# Nanobody mutations against a Ruminococcus DUF3848 domain-containing protein

Target, the Ruminococcus protein or possibly one domain of it: MTDKNYNELLFKKVTQEHKELVEELEKLPANEALSRAYEKVIKEDLVCSIGDSNLTQNEARALLRLSHPLDALYSEWLHNDYSYNDILRDTIKDRATSAVREMKNQTLDAR

Starting nanobody, numbered sequentially along the chain: QVQLQESGGGLEQPGGSLRLSCATSGVTGRILMMGWYRQAPGKQRELVATFLGFSTTIYADFVEGRFTISRDNAKNTVYLQMNGLRPEDTAVYYCHAIIYLFSTSTFEEYWGQGTQVTVSS

A model of the two together, with the target as the first chain:
């Protein structure tokens, strides 16, 4: 008879870990805290996404065994830069494409 | 302020049913976890059932298919349908949420005041 759900426990652990990060950052001079803003934002995104990541009980248990699972997830994110860079490149391309369309429409309207 | 308000507790006979409701108010954030814990006299508070994120539901093993969690997202209200009640289900049932607050950019945990469920033999 098991009373544990490792997804529930993992989620609570990562939310507590994030709270500790915020408390740490609030003790720093503003320039040092700002230099870690990317870390804070990405860790928030990781916490918000973990419940919908379809982790099995065994996967959640494995992450729960880590002393700082949110740090581990963030480290994994940093090594997965192909996905993030693809999103950035697509975003830049999409906005530039829209800007070209806007420029052409202004030229047509001037006619 | 975020507030969680439970209702629907009461006295039932074994095999009976109750439906608990939990309404949230004052939320200026994103609800990431919302559900039910219980605490019987002399025991630690334990998870009963919860939503986690948009698509995940979690039930404690002791539920054994007897309870169903549901929600009305338009009202930010969560329900616990409790069927096949047993004397060991006697406890105070607490609504629980973890909410990302936009104002502070933090994850905060909230508890309701609790509603008593009593199943008498």
């Amino acid at each position: 008879m098991t009373d544990k759900n490792y997804n529930e426990l993992l989620f609570k652990k990562v939310t507590q870990e994030h709270k500790e990060l915020v408390e740490e950052l609030e003790k720093l001079p503003a320039n040092e805290a700002l230099s870690r803003a990317y870390e804070k934002v990405i860790k928030e995104d990781l916490v918000c996404s973990i419940g919908d990541s379809n982790l099995t009980q065994n996967e959640a248990r494995a992450l729960l065994r880590l002393s700082h699972p949110l740090d581990a997830l963030y480290s994994e994110w940093l090594h997965n830069d192909y996905s993030y860079n693809d999103i950035l490149r697509d975003t830049i391309k999409d906005r530039a494409t829209s800007a070209v369309r806007e420029m052409k429409n202004q030229t047509l309207d001037a006619r | 302020q975020v507030q969680l308000q439970e209702s629907g507790g009461g006295l039932e006979q074994p095999g009976g049913s109750l439906r608990l409701s939990c309404a949230t108010s004052g939320v200026t954030g994103r609800i990431l976890m919302m559900g039910w814990y219980r605490q019987a006299p002399g025991k630690q508070r334990e998870l009963v059932a919860t939503f986690l994120g948009f698509s995940t539901t979690i039930y404690a093993d002791f539920v054994e298919g007897r309870f169903t969690i549901s929600r009305d997202n338009a009202k930010n209200t969560v329900y616990l349908q409790m069927n096949g009640l047993r004397p060991e289900d006697t406890a105070v049932y607490y609504c629980h949420a973890i909410i990302y607050l936009f104002s502070t950019s933090t994850f905060e945990e909230y508890w309701g005041q609790g509603t008593q469920v009593t199943v008498s033999s």

All structures and outcomes here are computed predictions of the interface, and none was measured in a laboratory.

## Trial 1: L32N, G53N, S55F and I58V

The nanobody mutations L32N, G53N, S55F and I58V were together expected to hurt. In the starting design, L32 of CDR1 packed against target F11 and C48. In CDR2, G53 grazed target D52, S55 hydrogen-bonded to D52, and I58 rested on target N5 and E8. The variant could not be placed reliably on the target, so its contacts were unknown. A polar group on a hydrophobic patch or the loss of the serine hydroxyl could have contributed.

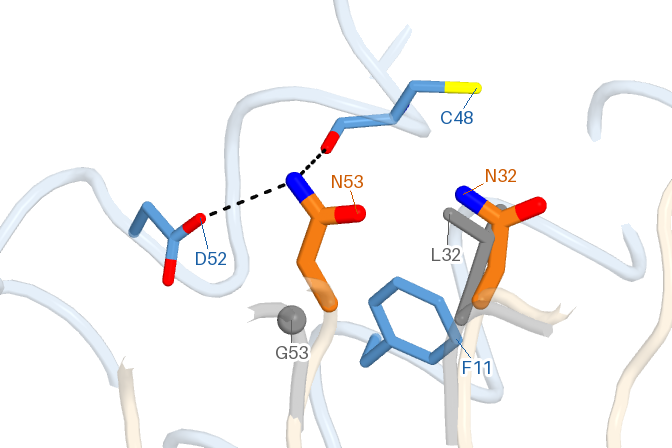
The G53N and L32N sites near target F11, C48 and D52, with old side chains in gray, new ones in orange and target residues in blue. Only one of the repeated predictions is pictured each time, with dashes for its possible hydrogen bonds; the text counts only contacts that most of the models share.

## Trial 2: F54R, S55R, I98L and Y100F

Combining F54R, S55R, I98L and Y100F was predicted to be severely damaging. Nanobody F54 and S55 had engaged target D52, while in CDR3, I98 packed on target F11 and Y100 hydrogen-bonded to target E44. Although arginine can pair with aspartate, no dependable complex emerged, and no single mutation could be blamed.

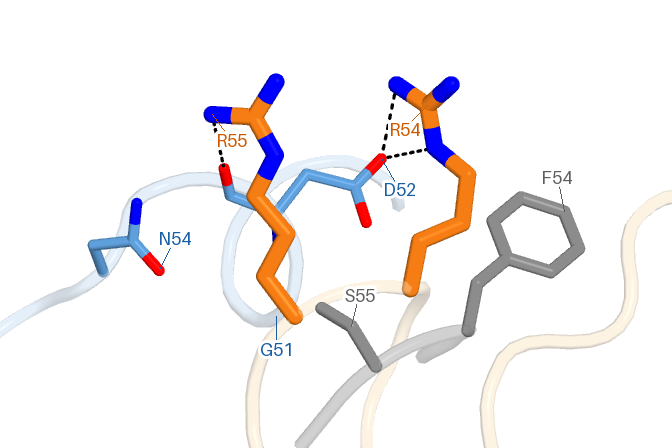
Nanobody mutations S55R and F54R with target G51, D52 and N54.

## Trial 3: T28S

T28S was predicted to be tolerated, with essentially no change. Neither threonine nor serine at this CDR1 position made steady contact with the target, which probably explained the indifference to a lost methyl group. The starting design remained the parent sequence.

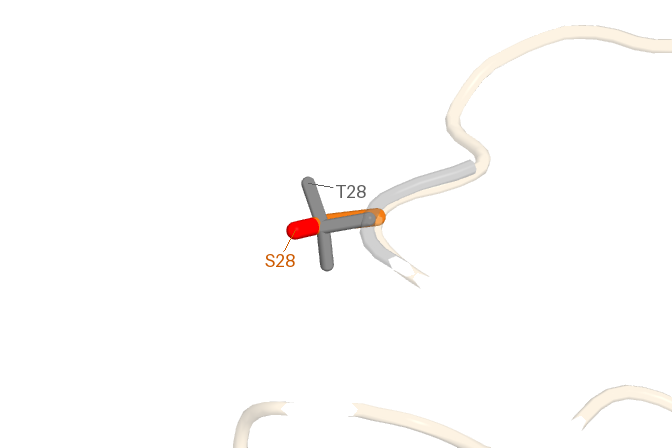
The T28S site, with no target residue near enough to be drawn.

## Trial 4: M33R, I58T, H96E and T106L

M33R, I58T, H96E and T106L were expected to hurt badly as a group. In the parent sequence, M33 packed on target F11 and K12, I58 on N5 and E8, and T106 on V22, while H96 only brushed K12. No credible binding arrangement was found. Arginine at 33 would have brought positive charge beside the target lysine, one possible but untested cause.

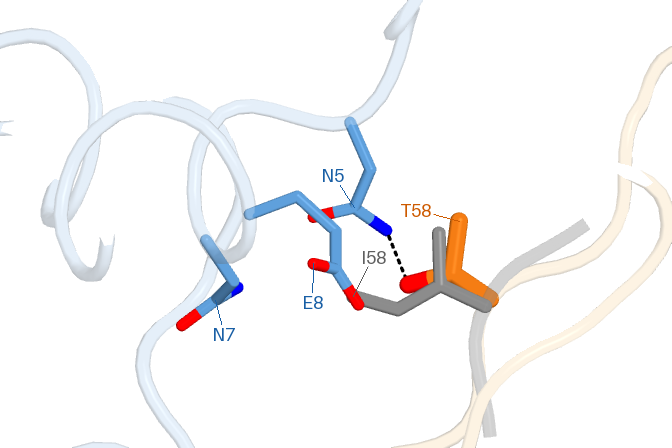
I58T beside target N5, N7 and E8.

## Trial 5: S55V, I58E, Y100D and E108R

Heavy damage was predicted for S55V, I58E, Y100D and E108R, and the variant had no well-defined position on the target. Valine lacked the hydroxyl that S55 offered target D52. The other mutations risked like-charge repulsion: E58 near target E8, D100 near target E44, and R108 near target K19, the former salt-bridge partner of E108. Their separate effects were unresolved.

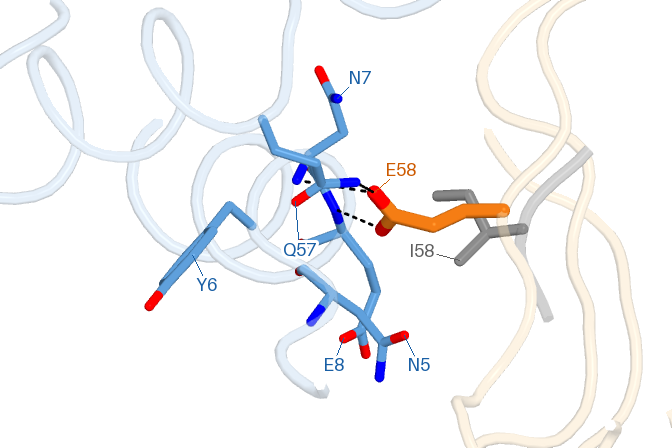
I58E with target N5, Y6, N7, E8 and Q57.

## Trial 6: L52I and F54N

The CDR2 pair L52I and F54N was predicted to be advantageous. Like leucine, I52 packed on target F11 and G51, but it touched E8 instead of N7. N54 kept the backbone hydrogen bond to target D52 and gave up the phenylalanine's packing there. Nearby, S55 gained packing on D52, and T56 added packing and a backbone-to-backbone hydrogen bond with G51. CDR2 appeared to settle more closely against this target loop, though neither mutation was tested alone. Both entered the parent sequence.

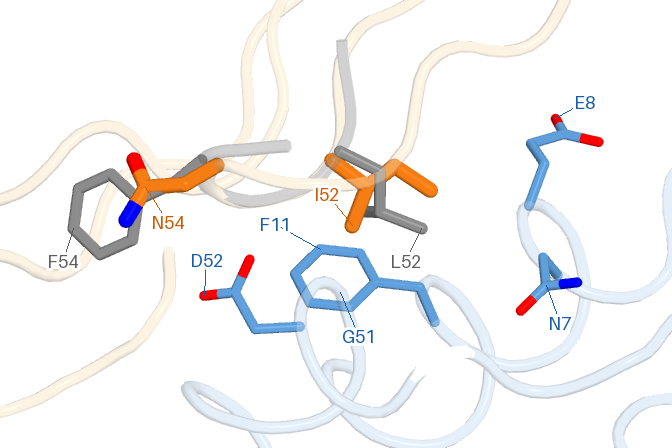
L52I and F54N among target N7, E8, F11, G51 and D52.

## Trial 7: T56S, I58R, Y59F and Y100F

The set T56S, I58R, Y59F and Y100F was expected to hurt substantially. T56 had hydrogen-bonded to and packed on target G51, I58 had covered N5, N7 and E8, Y59 had skimmed N5, and Y100 had bonded to E44. The mutations removed a methyl group and the tyrosine hydroxyls and added a long charged side chain. Without a trustworthy model of the complex, the cause remained open.

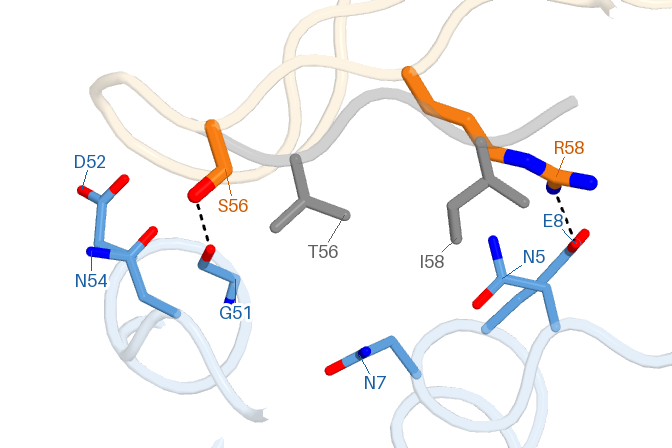
T56S and I58R with target N5, N7, E8, G51, D52 and N54.

## Trial 8: E108S

On its own, E108S in CDR3 was expected to help. It removed the salt bridge to target K19, and serine made no steady contact in its place. However, nanobody Y100 gained a hydrogen bond to target K40, and T106 gained one to H18 along with packing on K19. Releasing the ion pair may have let the loop seat better, and exposed salt bridges often contribute little because water competes for their charges. E108S was carried forward.

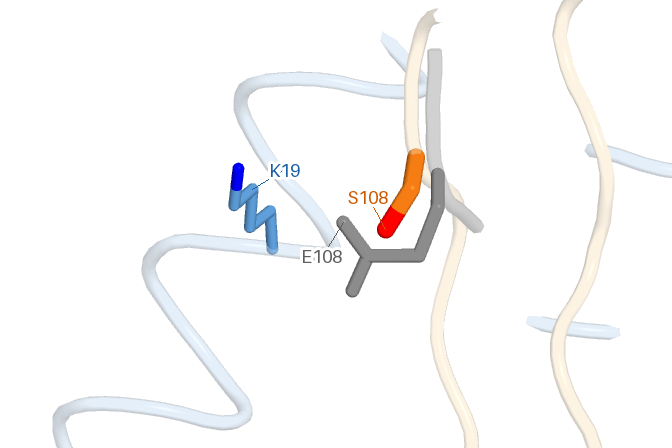
E108S beside target K19.

## Trial 9: Y100F

Y100F was predicted to be damaging. Phenylalanine still packed on target E44 but could not form the tyrosine's hydrogen bonds to K40 and E44. Nanobody M33 also lost its packing on K12, and T106 lost its contacts with H18 and K19. Since only the hydroxyl was removed, that group probably helped to position CDR3.

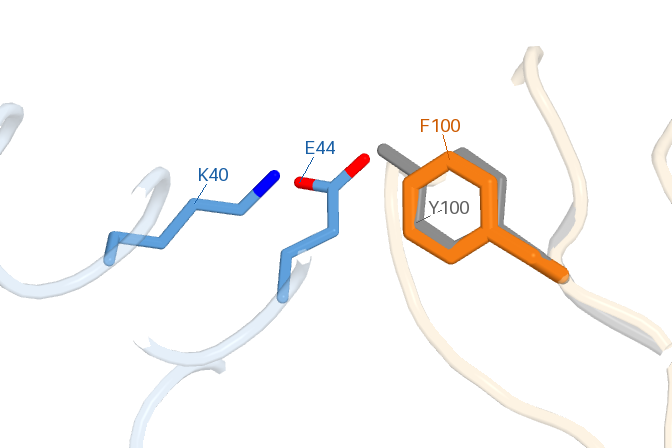
Y100F with target K40 and E44.

## Trial 10: Y100H

Histidine at the same position, Y100H, was expected to hurt as well. It hydrogen-bonded to target E44 and packed on E44 and C48, but made no bond to K40. Nanobody M33, I98 and T106 lost contacts with target K12, T15 and H18, respectively. Together with Y100F, this suggested that the site favored tyrosine's reach and its ability to accept a hydrogen bond from lysine while donating one to glutamate.

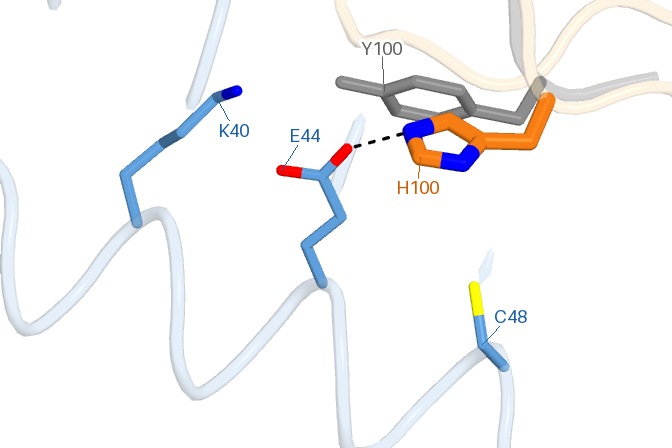
Y100H with target K40, E44 and C48.

## Trial 11: L32P, I52Y, N54F and H96N

L32P, I52Y, N54F and H96N were jointly predicted to be highly damaging. L32 and I52 had packed on target F11, with L32 also on C48 and I52 on G51. N54 had bonded to D52 through its backbone, and H96 had lightly touched K12. The variant's placement was too uncertain to interpret. Proline may have distorted CDR1, or tyrosine may have crowded F11.

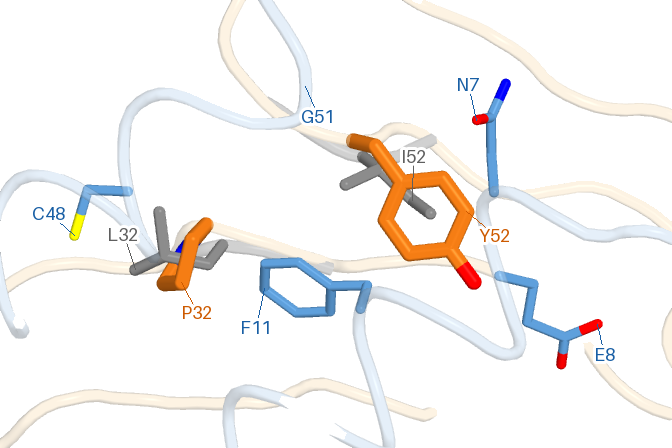
I52Y and L32P near target N7, E8, F11, C48 and G51.

## Trial 12: N54L and Y100H

Pairing N54L with Y100H was expected to hurt. L54 preserved the backbone hydrogen bond to target D52, as phenylalanine and asparagine had. H100 again engaged E44 without bonding to K40, and the same neighboring contacts disappeared as with Y100H alone. The histidine could therefore account for the decline, leaving the leucine's effect unclear.

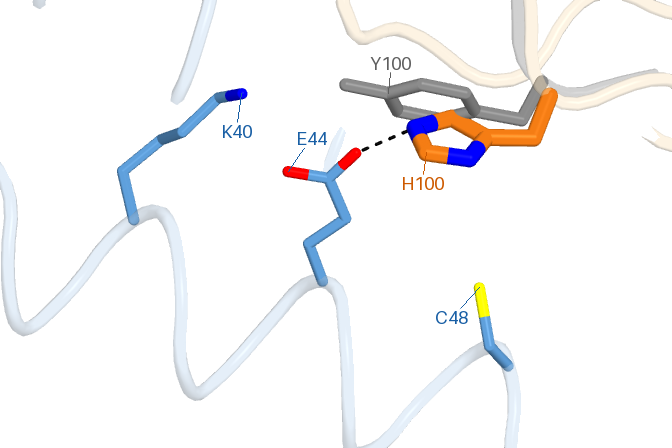
Y100H alongside target K40, E44 and C48.

## Trial 13: R30E, G53S, T56Q and S105G

An advantage was predicted for R30E, G53S, T56Q and S105G together. R30 had grazed target C48, whereas E30 had no steady partner. S53 hydrogen-bonded to the C48 backbone and packed on G51, where glycine had merely brushed D52. Q56 traded the threonine's hydrogen bonds with G51 for a bond to N7, and packed on both residues. G105 retained the backbone bond to K40.

Elsewhere, nanobody N54 added a hydrogen bond to D52 and T106 added one to the K19 backbone, while I52 lost its packing on G51 and S55 its packing on D52. The wider polar network plausibly explained the gain, although no mutation could be credited individually. All four joined the parent sequence.

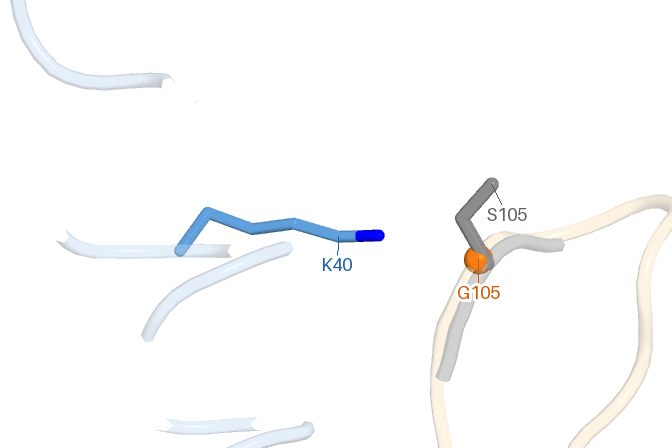
S105G beside target K40.

## Trial 14: L32G, T104D, T106V and F107L

L32G, T104D, T106V and F107L were expected to hurt greatly. G32 hardly reached target F11 and C48, and D104 lost the threonine's faint contact with V22 and E26. V106 still packed on V22 but, lacking a hydroxyl, no longer engaged H18 or K19. F107 had packed on T15, H18, V47 and C48, whereas leucine reached only V47.

Nanobody I58 and I98 also lost packing, and E30 came close to the like-charged target D45. New packing by I52 on E8 and S53 on S49 apparently could not offset these losses.

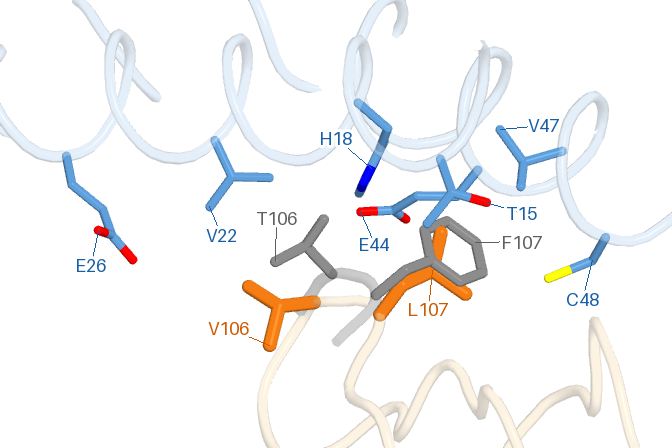
F107L and T106V with target T15, H18, V22, E26, E44, V47 and C48.

## Trial 15: F107N

F107N alone was predicted to be severely damaging. Replacing the ring that lay against target T15, H18, V47 and C48 with a small polar amide left no reliable complex. The phenylalanine therefore appeared to be a hydrophobic anchor for CDR3.

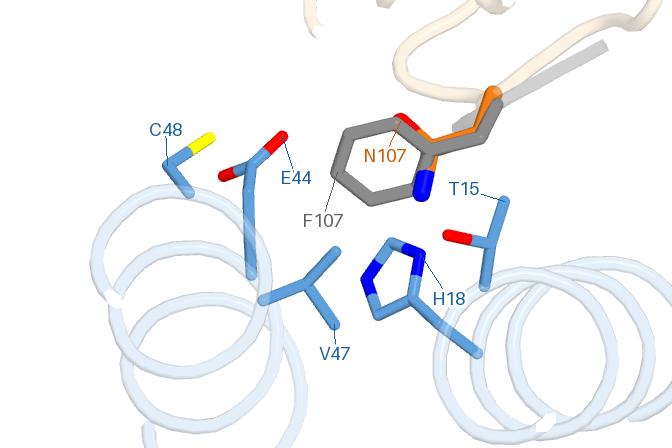
F107N among target T15, H18, E44, V47 and C48.

## Trial 16: I58P

I58P was predicted to be tolerated, making little difference. Isoleucine had packed on target N5, N7 and E8, while proline only skimmed N5. Nanobody S53 and S55 lost their hydrogen bonds to C48 and D52, but S55 bonded to the G51 backbone, I52 packed on E8 and N54 packed on D52. These rearrangements may have balanced out. The parent sequence kept I58.

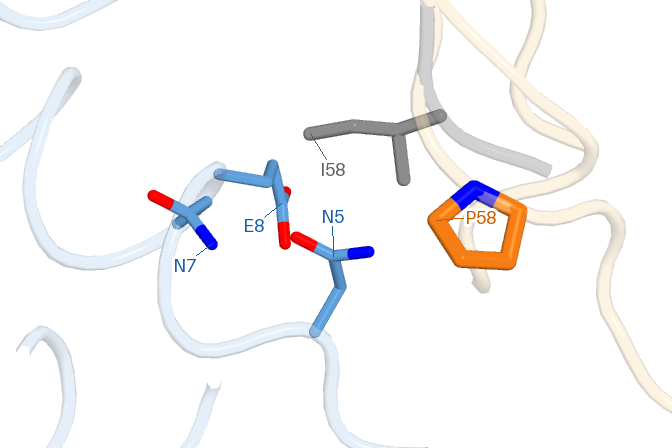
I58P with target N5, N7 and E8.

## Trial 17: S55V and F107L

Together, S55V and F107L were expected to hurt considerably. Valine removed the hydroxyl facing target D52, and leucine shrank the side chain covering T15, H18, V47 and C48. The variant had no convincing placement. The outcome was consistent with the other losses of F107, but a contribution from S55V could not be excluded.

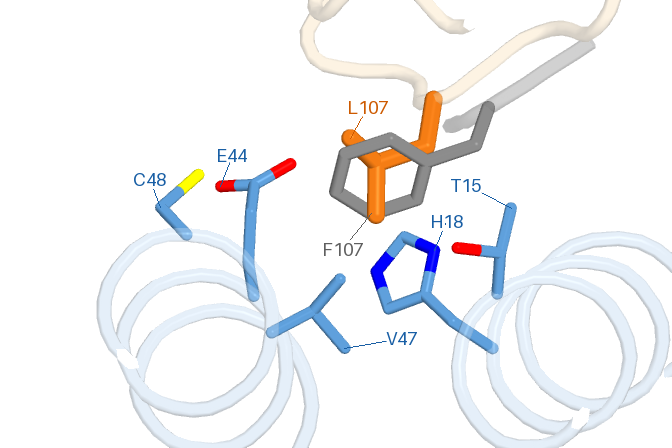
F107L with target T15, H18, E44, V47 and C48.

## The final design and what the target favored

The best design came from trial 13 and carried R30E, L52I, G53S, F54N, T56Q, S105G and E108S. It was predicted to be far better than the start, with moderate confidence in its interface.

Final nanobody: QVQLQESGGGLEQPGGSLRLSCATSGVTGEILMMGWYRQAPGKQRELVATFISNSQTIYADFVEGRFTISRDNAKNTVYLQMNGLRPEDTAVYYCHAIIYLFSTGTFSEYWGQGTQVTVSS

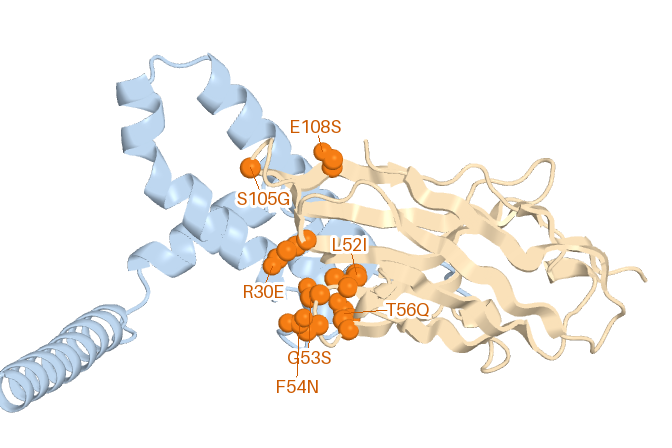
The final complex, with the target in pale blue, the nanobody in pale orange and side chains that differ from the start as orange spheres.

The predictions most clearly favored two aromatic residues in CDR3: phenylalanine at 107, against target T15, H18, V47 and C48, and tyrosine at 100, linking target K40 and E44. They also preferred serine at 108 to a glutamate paired with K19. With less direct evidence, they supported hydrophobic side chains at 32, 33, 52 and 98 around target F11, polar residues at 53 to 56 facing N7, C48, G51 and D52, and threonine at 106 beside H18, K19 and V22. Nanobody Y37 hydrogen-bonded to target E8 and K12, and E109 formed a salt bridge with K12, but neither was varied.

Positions 28 and 58 tolerated serine and proline, respectively. The predictions argued against smaller or polar residues at 107 and against replacing Y100. More tentatively, they disfavored losing hydrophobic coverage of F11 or placing like charges near the target's charged residues.